# Fitting a minibinder to an exonuclease domain

The starting design is a 70-residue minibinder that rests its first and third helices, and the loop after helix 1, against the target, an exonuclease domain-containing protein.

Target sequence: MSRDNYYRSLLVKLITDNTLILDTETTGLDEKAEIIEVSIIDLKGNVLLDTLIKPKRKIPVDAINIHGITNEMVKDAPLWEDIYKEFRKIVKSADLVFIYNERYDKRLIMQTCRLSEVPSPTFKSACVMKLMAQWNGEKKRNGEYLFKSLDFIARLRKVQIEGQKHRSLTDCKTVLSIINSFLNL

Starting binder: MSSSPRRLYARLFRQRGFPSDADREEIRRALAELEAARAAGSSSSSDGSGSLTAEERESLIRQLKALLAQ

A model of the two together, with the target as the first chain:
Amino acid sequence: MSRDNYYRSLLVKLITDNTLILDTETTGLDEKAEIIEVSIIDLKGNVLLDTLIKPKRKIPVDAINIHGITNEMVKDAPLWEDIYKEFRKIVKSADLVFIYNERYDKRLIMQTCRLSEVPSPTFKSACVMKLMAQWNGEKKRNGEYLFKSLDFIARLRKVQIEGQKHRSLTDCKTVLSIINSFLNL
Amino acid sequence: MSSSPRRLYARLFRQRGFPSDADREEIRRALAELEAARAAGSSSSSDGSGSLTAEERESLIRQLKALLAQ
Repeated sequence: MSRDNYYRSLLVKLITDNTLILDTETTGLDEKAEIIEVSIIDLKGNVLLDTLIKPKRKIPVDAINIHGITNEMVKDAPLWEDIYKEFRKIVKSADLVFIYNERYDKRLIMQTCRLSEVPSPTFKSACVMKLMAQWNGEKKRNGEYLFKSLDFIARLRKVQIEGQKHRSLTDCKTVLSIINSFLNL
Repeated sequence: MSSSPRRLYARLFRQRGFPSDADREEIRRALAELEAARAAGSSSSSDGSGSLTAEERESLIRQLKALLAQ
């Protein structure tokens, strides 16, 4: 319990009235991967952005099997460049954006911007996965903290996942519920 | 931990994080299996995923290599 109070204090220091949560779904993990869904919410749970995105390349079956977003679903979705100005305005207005896996999603934002020939925006972010790994305290043999999935952390914090797992809005709400589980001590 | 390359990729995709040392060893084994299957021109049942097309195999190879580069 005292560990929970320590991480509550950390979160309180990071959070303002203008703190957001962002999550994406993508076509993969490599340098050709693109964002195909993006959601951004505030800490009151208001949805600021929630959209599918038509990729430039087909979604591989292995990605579809994970998030359930099919090529048919994105056929008539907006392109990244169609929603880019709204996306940029939202993330640049925030004091901080919580992202579960910050490095991954920021890389995918950069890659998707590059493919769409728009500038990648700079914005302040914090990695929830790192914070939760430190809170959980498990270490690899080399002494580094062992990263855990969003689902694993949600189970440890006893928060419900409301919606389809591995969809960006559902995952944003799960991150919010995890943060709130620390704040409501 | 022993799993097919397809199941390994799905687990790691859900994590979206840095692979652990154990994960990296699993990735290397999965790549060896996929690259052996490529050389043999087979869908390879030894990966436990049933049938992989050549396109699916190449996608998995590319994805797993990208994870090692992180």

Helix 1 lies across target Leu29, Asp62 and Ile66, while helix 3 runs past target Asp30. The loop reaches toward an acidic site around target Glu25 and Asp105.

Every structure and binding verdict here comes from computation, with no experimental measurement behind it. Each step edits the best design so far, called the incumbent, and is judged against it.

## The helices and the loop

Q: Step 1 makes p.Ala10Ser + p.Arg14Gln in helix 1. How does the pair fare?

A: It ranks worse. Binder Ser10 keeps alanine's contact with target Ile66. Binder Gln14 lies against target Ile66 and His166 but lacks arginine's hydrogen bond to the histidine. A hydroxyl beside a hydrophobic side chain may be costly, but the two edits cannot be separated.

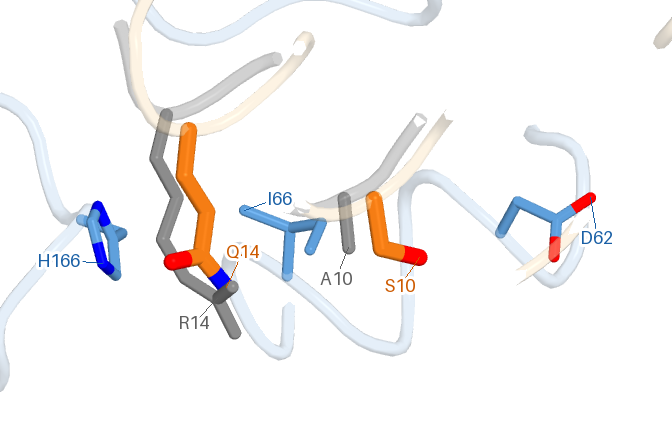
Edits p.Ala10Ser + p.Arg14Gln near target Asp62, Ile66 and His166, with old side chains gray, new ones orange and target residues blue. In every panel, a dashed line is a polar contact in that particular model; some don't hold up in repeat predictions, and the text doesn't count them.

Q: Step 2 exchanges one positive residue for another in helix 3, p.Arg62Lys. What happens?

A: Computed binding goes down. Binder Lys62 retains the salt bridge to target Asp30, but loses arginine's packing against it and sits near the like charge of target Lys32. Arginine's broad, flat tip probably suits this spot better.

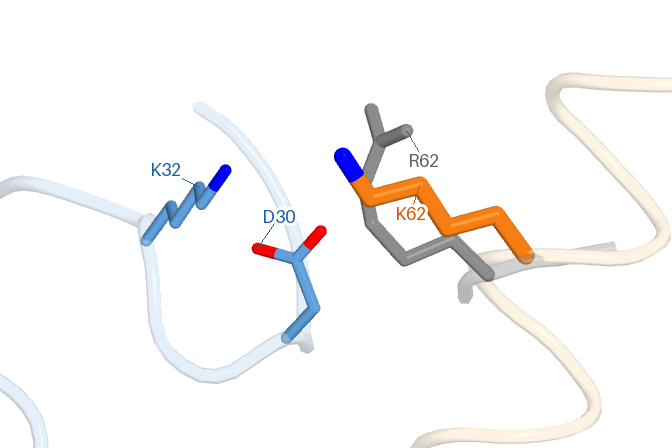
Edit p.Arg62Lys beside target Asp30 and Lys32.

Q: What does step 3, p.Gly17Asp + p.Phe18Ser, do in the loop?

A: Predicted binding is reduced. Binder Gly17 only grazes target Asn101 and Met129, whereas Asp17 meets target Phe147. Binder Ser18 gives up phenylalanine's contacts with target Arg103 and Phe147, and binder Arg62 stops packing against target Asp30. Lost hydrophobic bulk or lost glycine flexibility could be responsible.

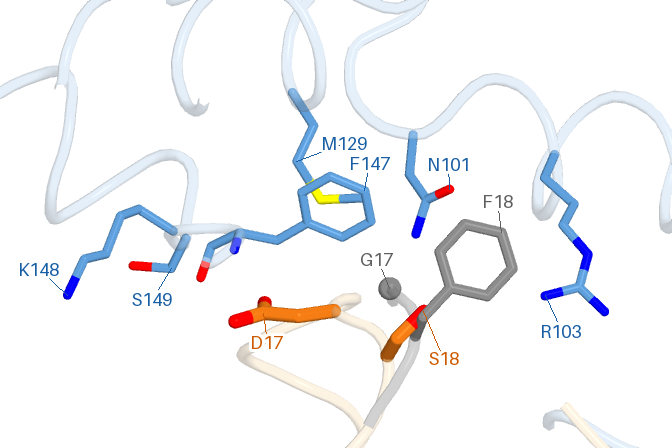
Edits p.Gly17Asp + p.Phe18Ser among target Asn101, Arg103, Met129 and Phe147.

## The helices around target Leu29

Q: Step 4 puts p.Tyr9Glu into helix 1. How does it rank?

A: Far worse. Binder Tyr9 lies against target Leu29 and Asp62. The glutamate variant cannot be placed reliably on the target, so its contacts are unknown. Plausibly, removing the ring uncovers the leucine while the added negative charge repels the aspartate.

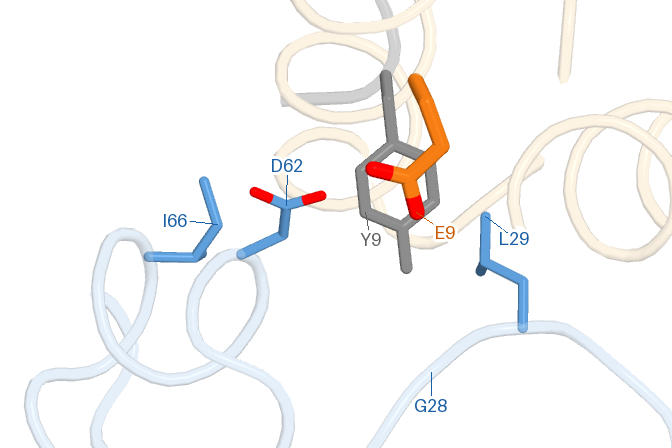
Edit p.Tyr9Glu with target Gly28, Leu29, Asp62 and Ile66.

Q: What follows from step 5, p.Leu67Lys, near the end of helix 3?

A: It underperforms in silico. Both side chains touch target Leu29, and binder Arg16 even gains a salt bridge to target Asp23, so no missing contact explains the result. Leucine is probably a better partner for that nonpolar surface than a flexible, charged lysine.

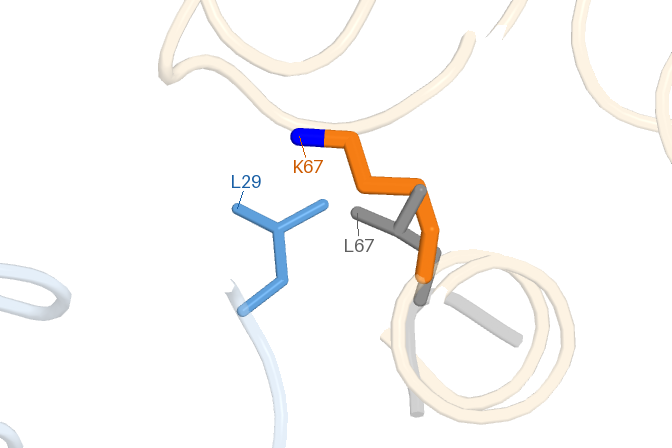
Edit p.Leu67Lys next to target Leu29.

Q: Step 6 combines p.Phe13Leu + p.Glu56Asp, in helices 1 and 3. What is the effect?

A: The pair is predicted to weaken binding. Binder Phe13 spans target Gly28, Leu29, Ala63, Ile66 and His67, of which leucine reaches only Leu29 and Ile66. Binder Asp56 hardly reaches target Val61, where glutamate rests. Binder Arg16 also shifts a salt bridge from target Asp105 to Asp171. Either shortened side chain could account for the loss.

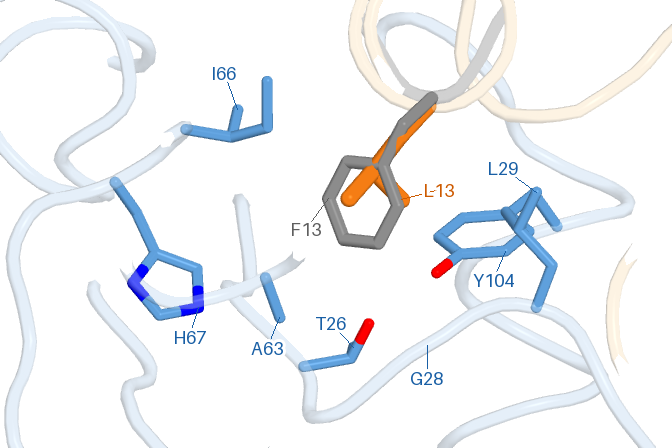
Edit p.Phe13Leu among target Gly28, Leu29, Ala63, Ile66 and His67.

## Polar positions on helices 2 and 3

Q: Step 7 lengthens an acidic side chain in helix 2, p.Asp21Glu. How does it compare?

A: Predicted binding is essentially unchanged, and the incumbent stays. Binder Asp21 only brushes target Asn142, and glutamate finds no lasting partner. New contacts elsewhere, from binder Arg16 to target Asp23 and binder Phe18 to target Met129, bring no evident gain.

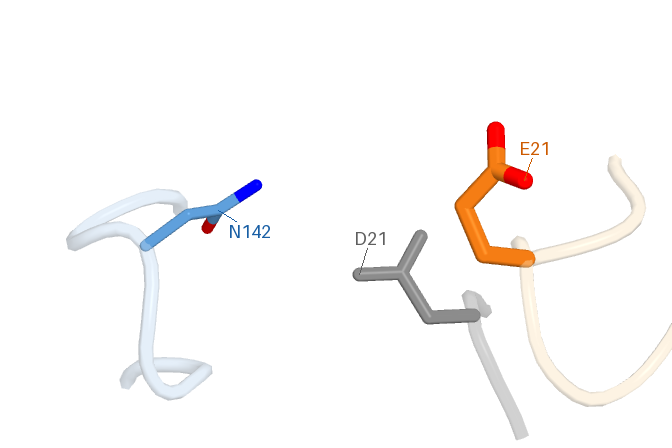
Edit p.Asp21Glu near target Asn142.

Q: How does helix 3 respond to step 8, p.Gln63Met?

A: The design ranks worse. Binder Gln63 sits against target Gly28 and Asp30, hydrogen bonding to Asp30 and the backbone of target Leu29. Methionine lacks the amide for those bonds and merely skims target Asp62, which likely explains the drop. Binder Ala10 also leaves target Ile66, while binder Arg16 gains a bridge to target Asp23.

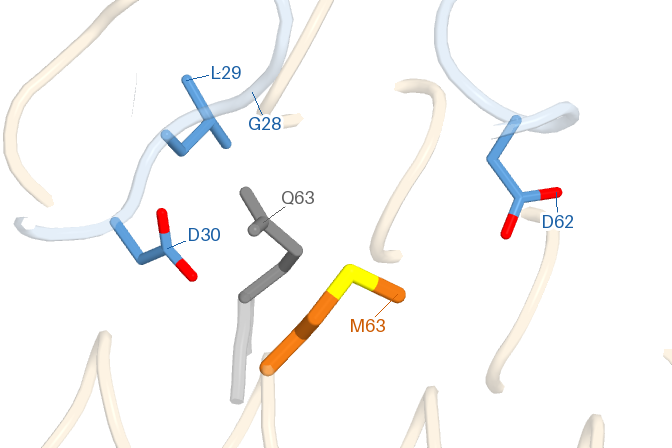
Edit p.Gln63Met with target Gly28, Leu29, Asp30 and Asp62.

## The loop and adjoining helix 1

Q: Step 9 exchanges positive residues in the loop, p.Arg16Lys. What happens?

A: Predicted binding is improved, and this becomes the incumbent. Binder Arg16 bridges target Glu25 and Asp105, whereas Lys16 bridges target Asp23 and Asp105. It keeps the hydrogen bond to the backbone of target Thr24 and the contacts with target Asn101 and Tyr104, and binder Phe18 gains target Met129. Lysine's compact charged tip may fit this acidic site better. Reaching Asp23 is unlikely to be the whole reason, since arginine does so in earlier steps without an overall gain.

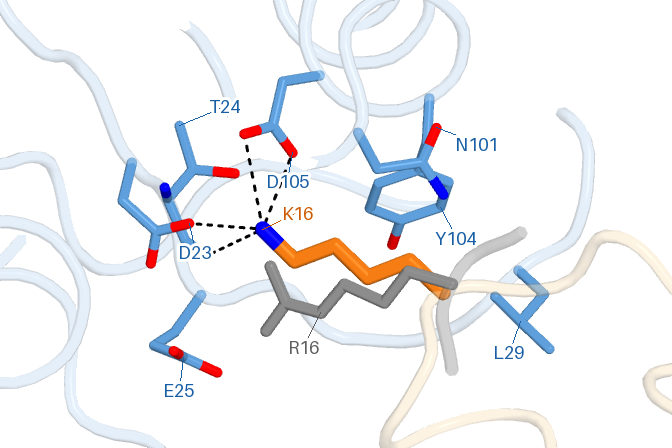
Edit p.Arg16Lys among target Asp23, Thr24, Glu25, Asn101, Tyr104 and Asp105.

Q: Step 10 adds p.Arg14Lys + p.Phe18Ile, in helix 1 and the loop. What results?

A: Computed binding goes down. Binder Lys14 stays against target Ile66 and His166 but loses the hydrogen bond to the latter. Binder Ile18 touches target Arg103 in place of Asn101, Met129 and Phe147. A short, branched side chain may lack the reach for that patch, although this step alone cannot assign blame.

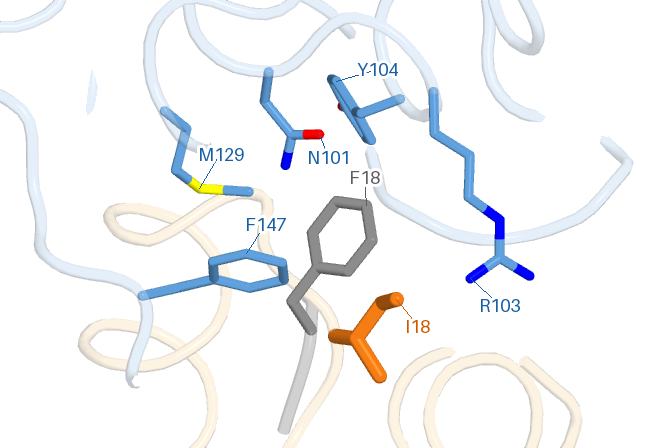
Edit p.Phe18Ile with target Asn101, Arg103, Met129 and Phe147.

Q: At the same positions, what comes of step 11, p.Arg14Ala + p.Phe18Met?

A: It outperforms the incumbent in silico, and both edits are carried forward. Binder Ala14 loses the hydrogen bond to target His166 and most contact with it and target Ile66. Binder Met18 lets go of target Asn101 but holds Met129 and Phe147. Flexible methionine may settle more comfortably on these hydrophobic residues, but the contacts do not explain the gain, and neither edit can claim it alone.

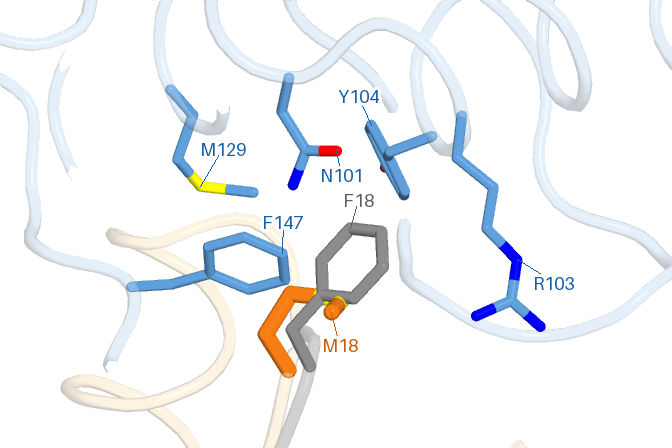
Edit p.Phe18Met with target Asn101, Arg103, Met129 and Phe147.

Q: Step 12 makes p.Tyr9Ile + p.Phe13Trp in helix 1. How does it fare?

A: Predicted binding is reduced. Binder Ile9 loses target Asp62 and scarcely meets Leu29. Binder Trp13 covers much of phenylalanine's site, which now includes target Thr27, but misses His67. Binder Ala10 loses target Ile66, binder Gln15 gains target Ser149, and binder Lys16 trades its backbone bond to target Asn101 and contact with Tyr104 for bridges to target Glu25 and Asp171. These shifts suggest that one or both edits change how the helix sits.

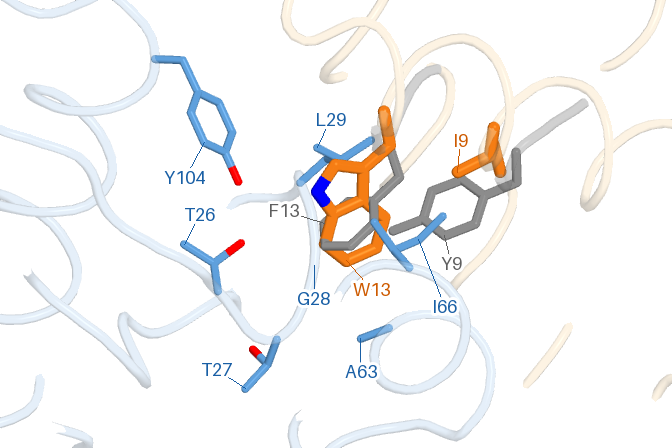
Edits p.Tyr9Ile + p.Phe13Trp near target Thr27, Gly28, Leu29, Ala63 and Ile66.

## Along helices 1 and 2

Q: Step 13 removes a charge from helix 2, p.Glu26Ala. What is the effect?

A: The design ranks about the same, and the edit is not kept. Neither glutamate nor alanine at binder position 26 makes persistent contact with the target, which probably explains the indifference.

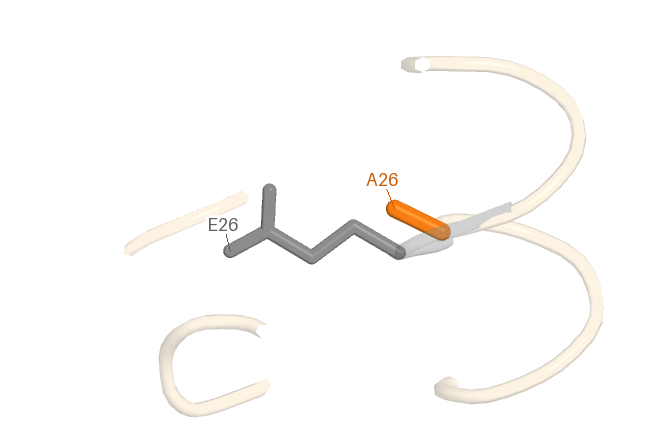
Edit p.Glu26Ala, with no target residue close enough to draw.

Q: What does step 14, p.Ala14Lys, do in helix 1?

A: Computed binding holds roughly level, so alanine stays. Binder Lys14 restores packing against target Ile66 and His166, and the backbone of binder Gln15 bonds to target Asn101. Meanwhile binder Phe13 loses target Thr27, and binder Gln63 loses its bond to the backbone of target Asp30. This variant differs from that of step 10 only at position 18, which points to isoleucine as the liability there.

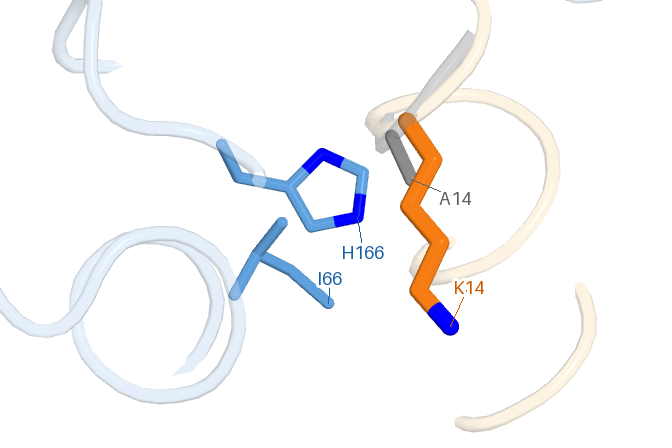
Edit p.Ala14Lys beside target Ile66 and His166.

## Helix 3 near target Pro60 and Val61

Q: How does step 15, p.Glu56Ser, compare with the incumbent?

A: It is predicted to weaken binding. Binder Glu56 leans on target Val61, while serine makes no stable contact. Glutamate's methylene groups probably supply the reach, consistent with the shorter aspartate nearly losing this contact in step 6.

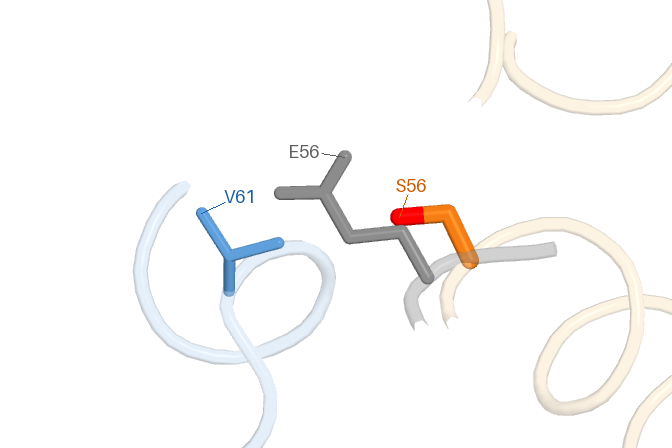
Edit p.Glu56Ser near target Val61.

Q: Step 16 makes p.Ser59Asn, a turn farther along the helix. What happens?

A: Computed binding goes up, and the edit is kept. Binder Ser59 only just reaches target Pro60, whereas asparagine rests against its ring. No new hydrogen bond appears, so the benefit probably comes from a closer fit.

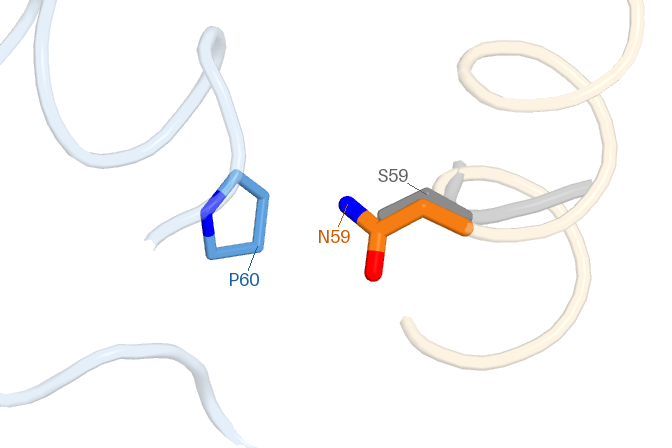
Edit p.Ser59Asn beside target Pro60.

## The whole interface

The best design carries p.Arg14Ala + p.Arg16Lys + p.Phe18Met + p.Ser59Asn. It ranks far better than the start, and its interface is modelled with confidence.

Final binder: MSSSPRRLYARLFAQKGMPSDADREEIRRALAELEAARAAGSSSSSDGSGSLTAEERENLIRQLKALLAQ

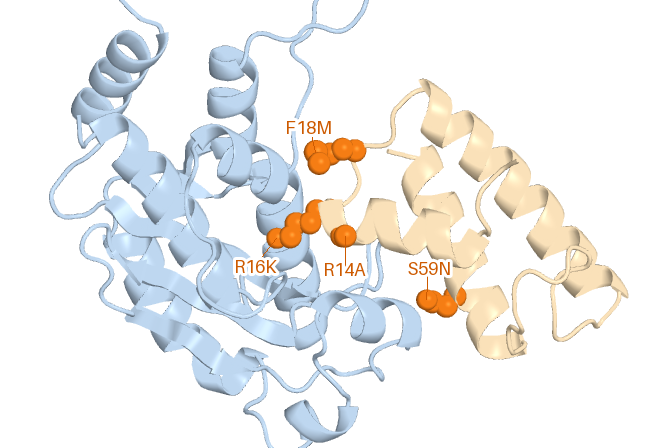
The final complex, with the target pale blue, the binder pale orange and side chains that differ from the start as orange spheres.

On binder helix 1, the predictions favor Tyr9 and Phe13 over the surface around target Leu29 and Ile66. Binder Ala10 adds packing and Arg6 bridges target Asp62, though neither is tested alone. In the loop, they favor Lys16 for target Asp23 and Asp105, and a long hydrophobic side chain at position 18 for target Met129 and Phe147, with binder Met18 retained alongside Ala14.

On helix 3, they favor binder Glu56 and Asn59, long enough to reach target Val61 and Pro60. Binder Arg62 and Gln63 supply a salt bridge and hydrogen bonds around target Asp30, and binder Leu67 gives target Leu29 a nonpolar partner. Binder positions 21 and 26 tolerate the edits tried.

The predictions discourage an acid at binder position 9, lysine at 62 or 67, loss of the amide at 63, and shorter side chains at 56 and probably 13 and 18. Matching charge is only part of the fit: lysine is preferred at position 16, but arginine at 62.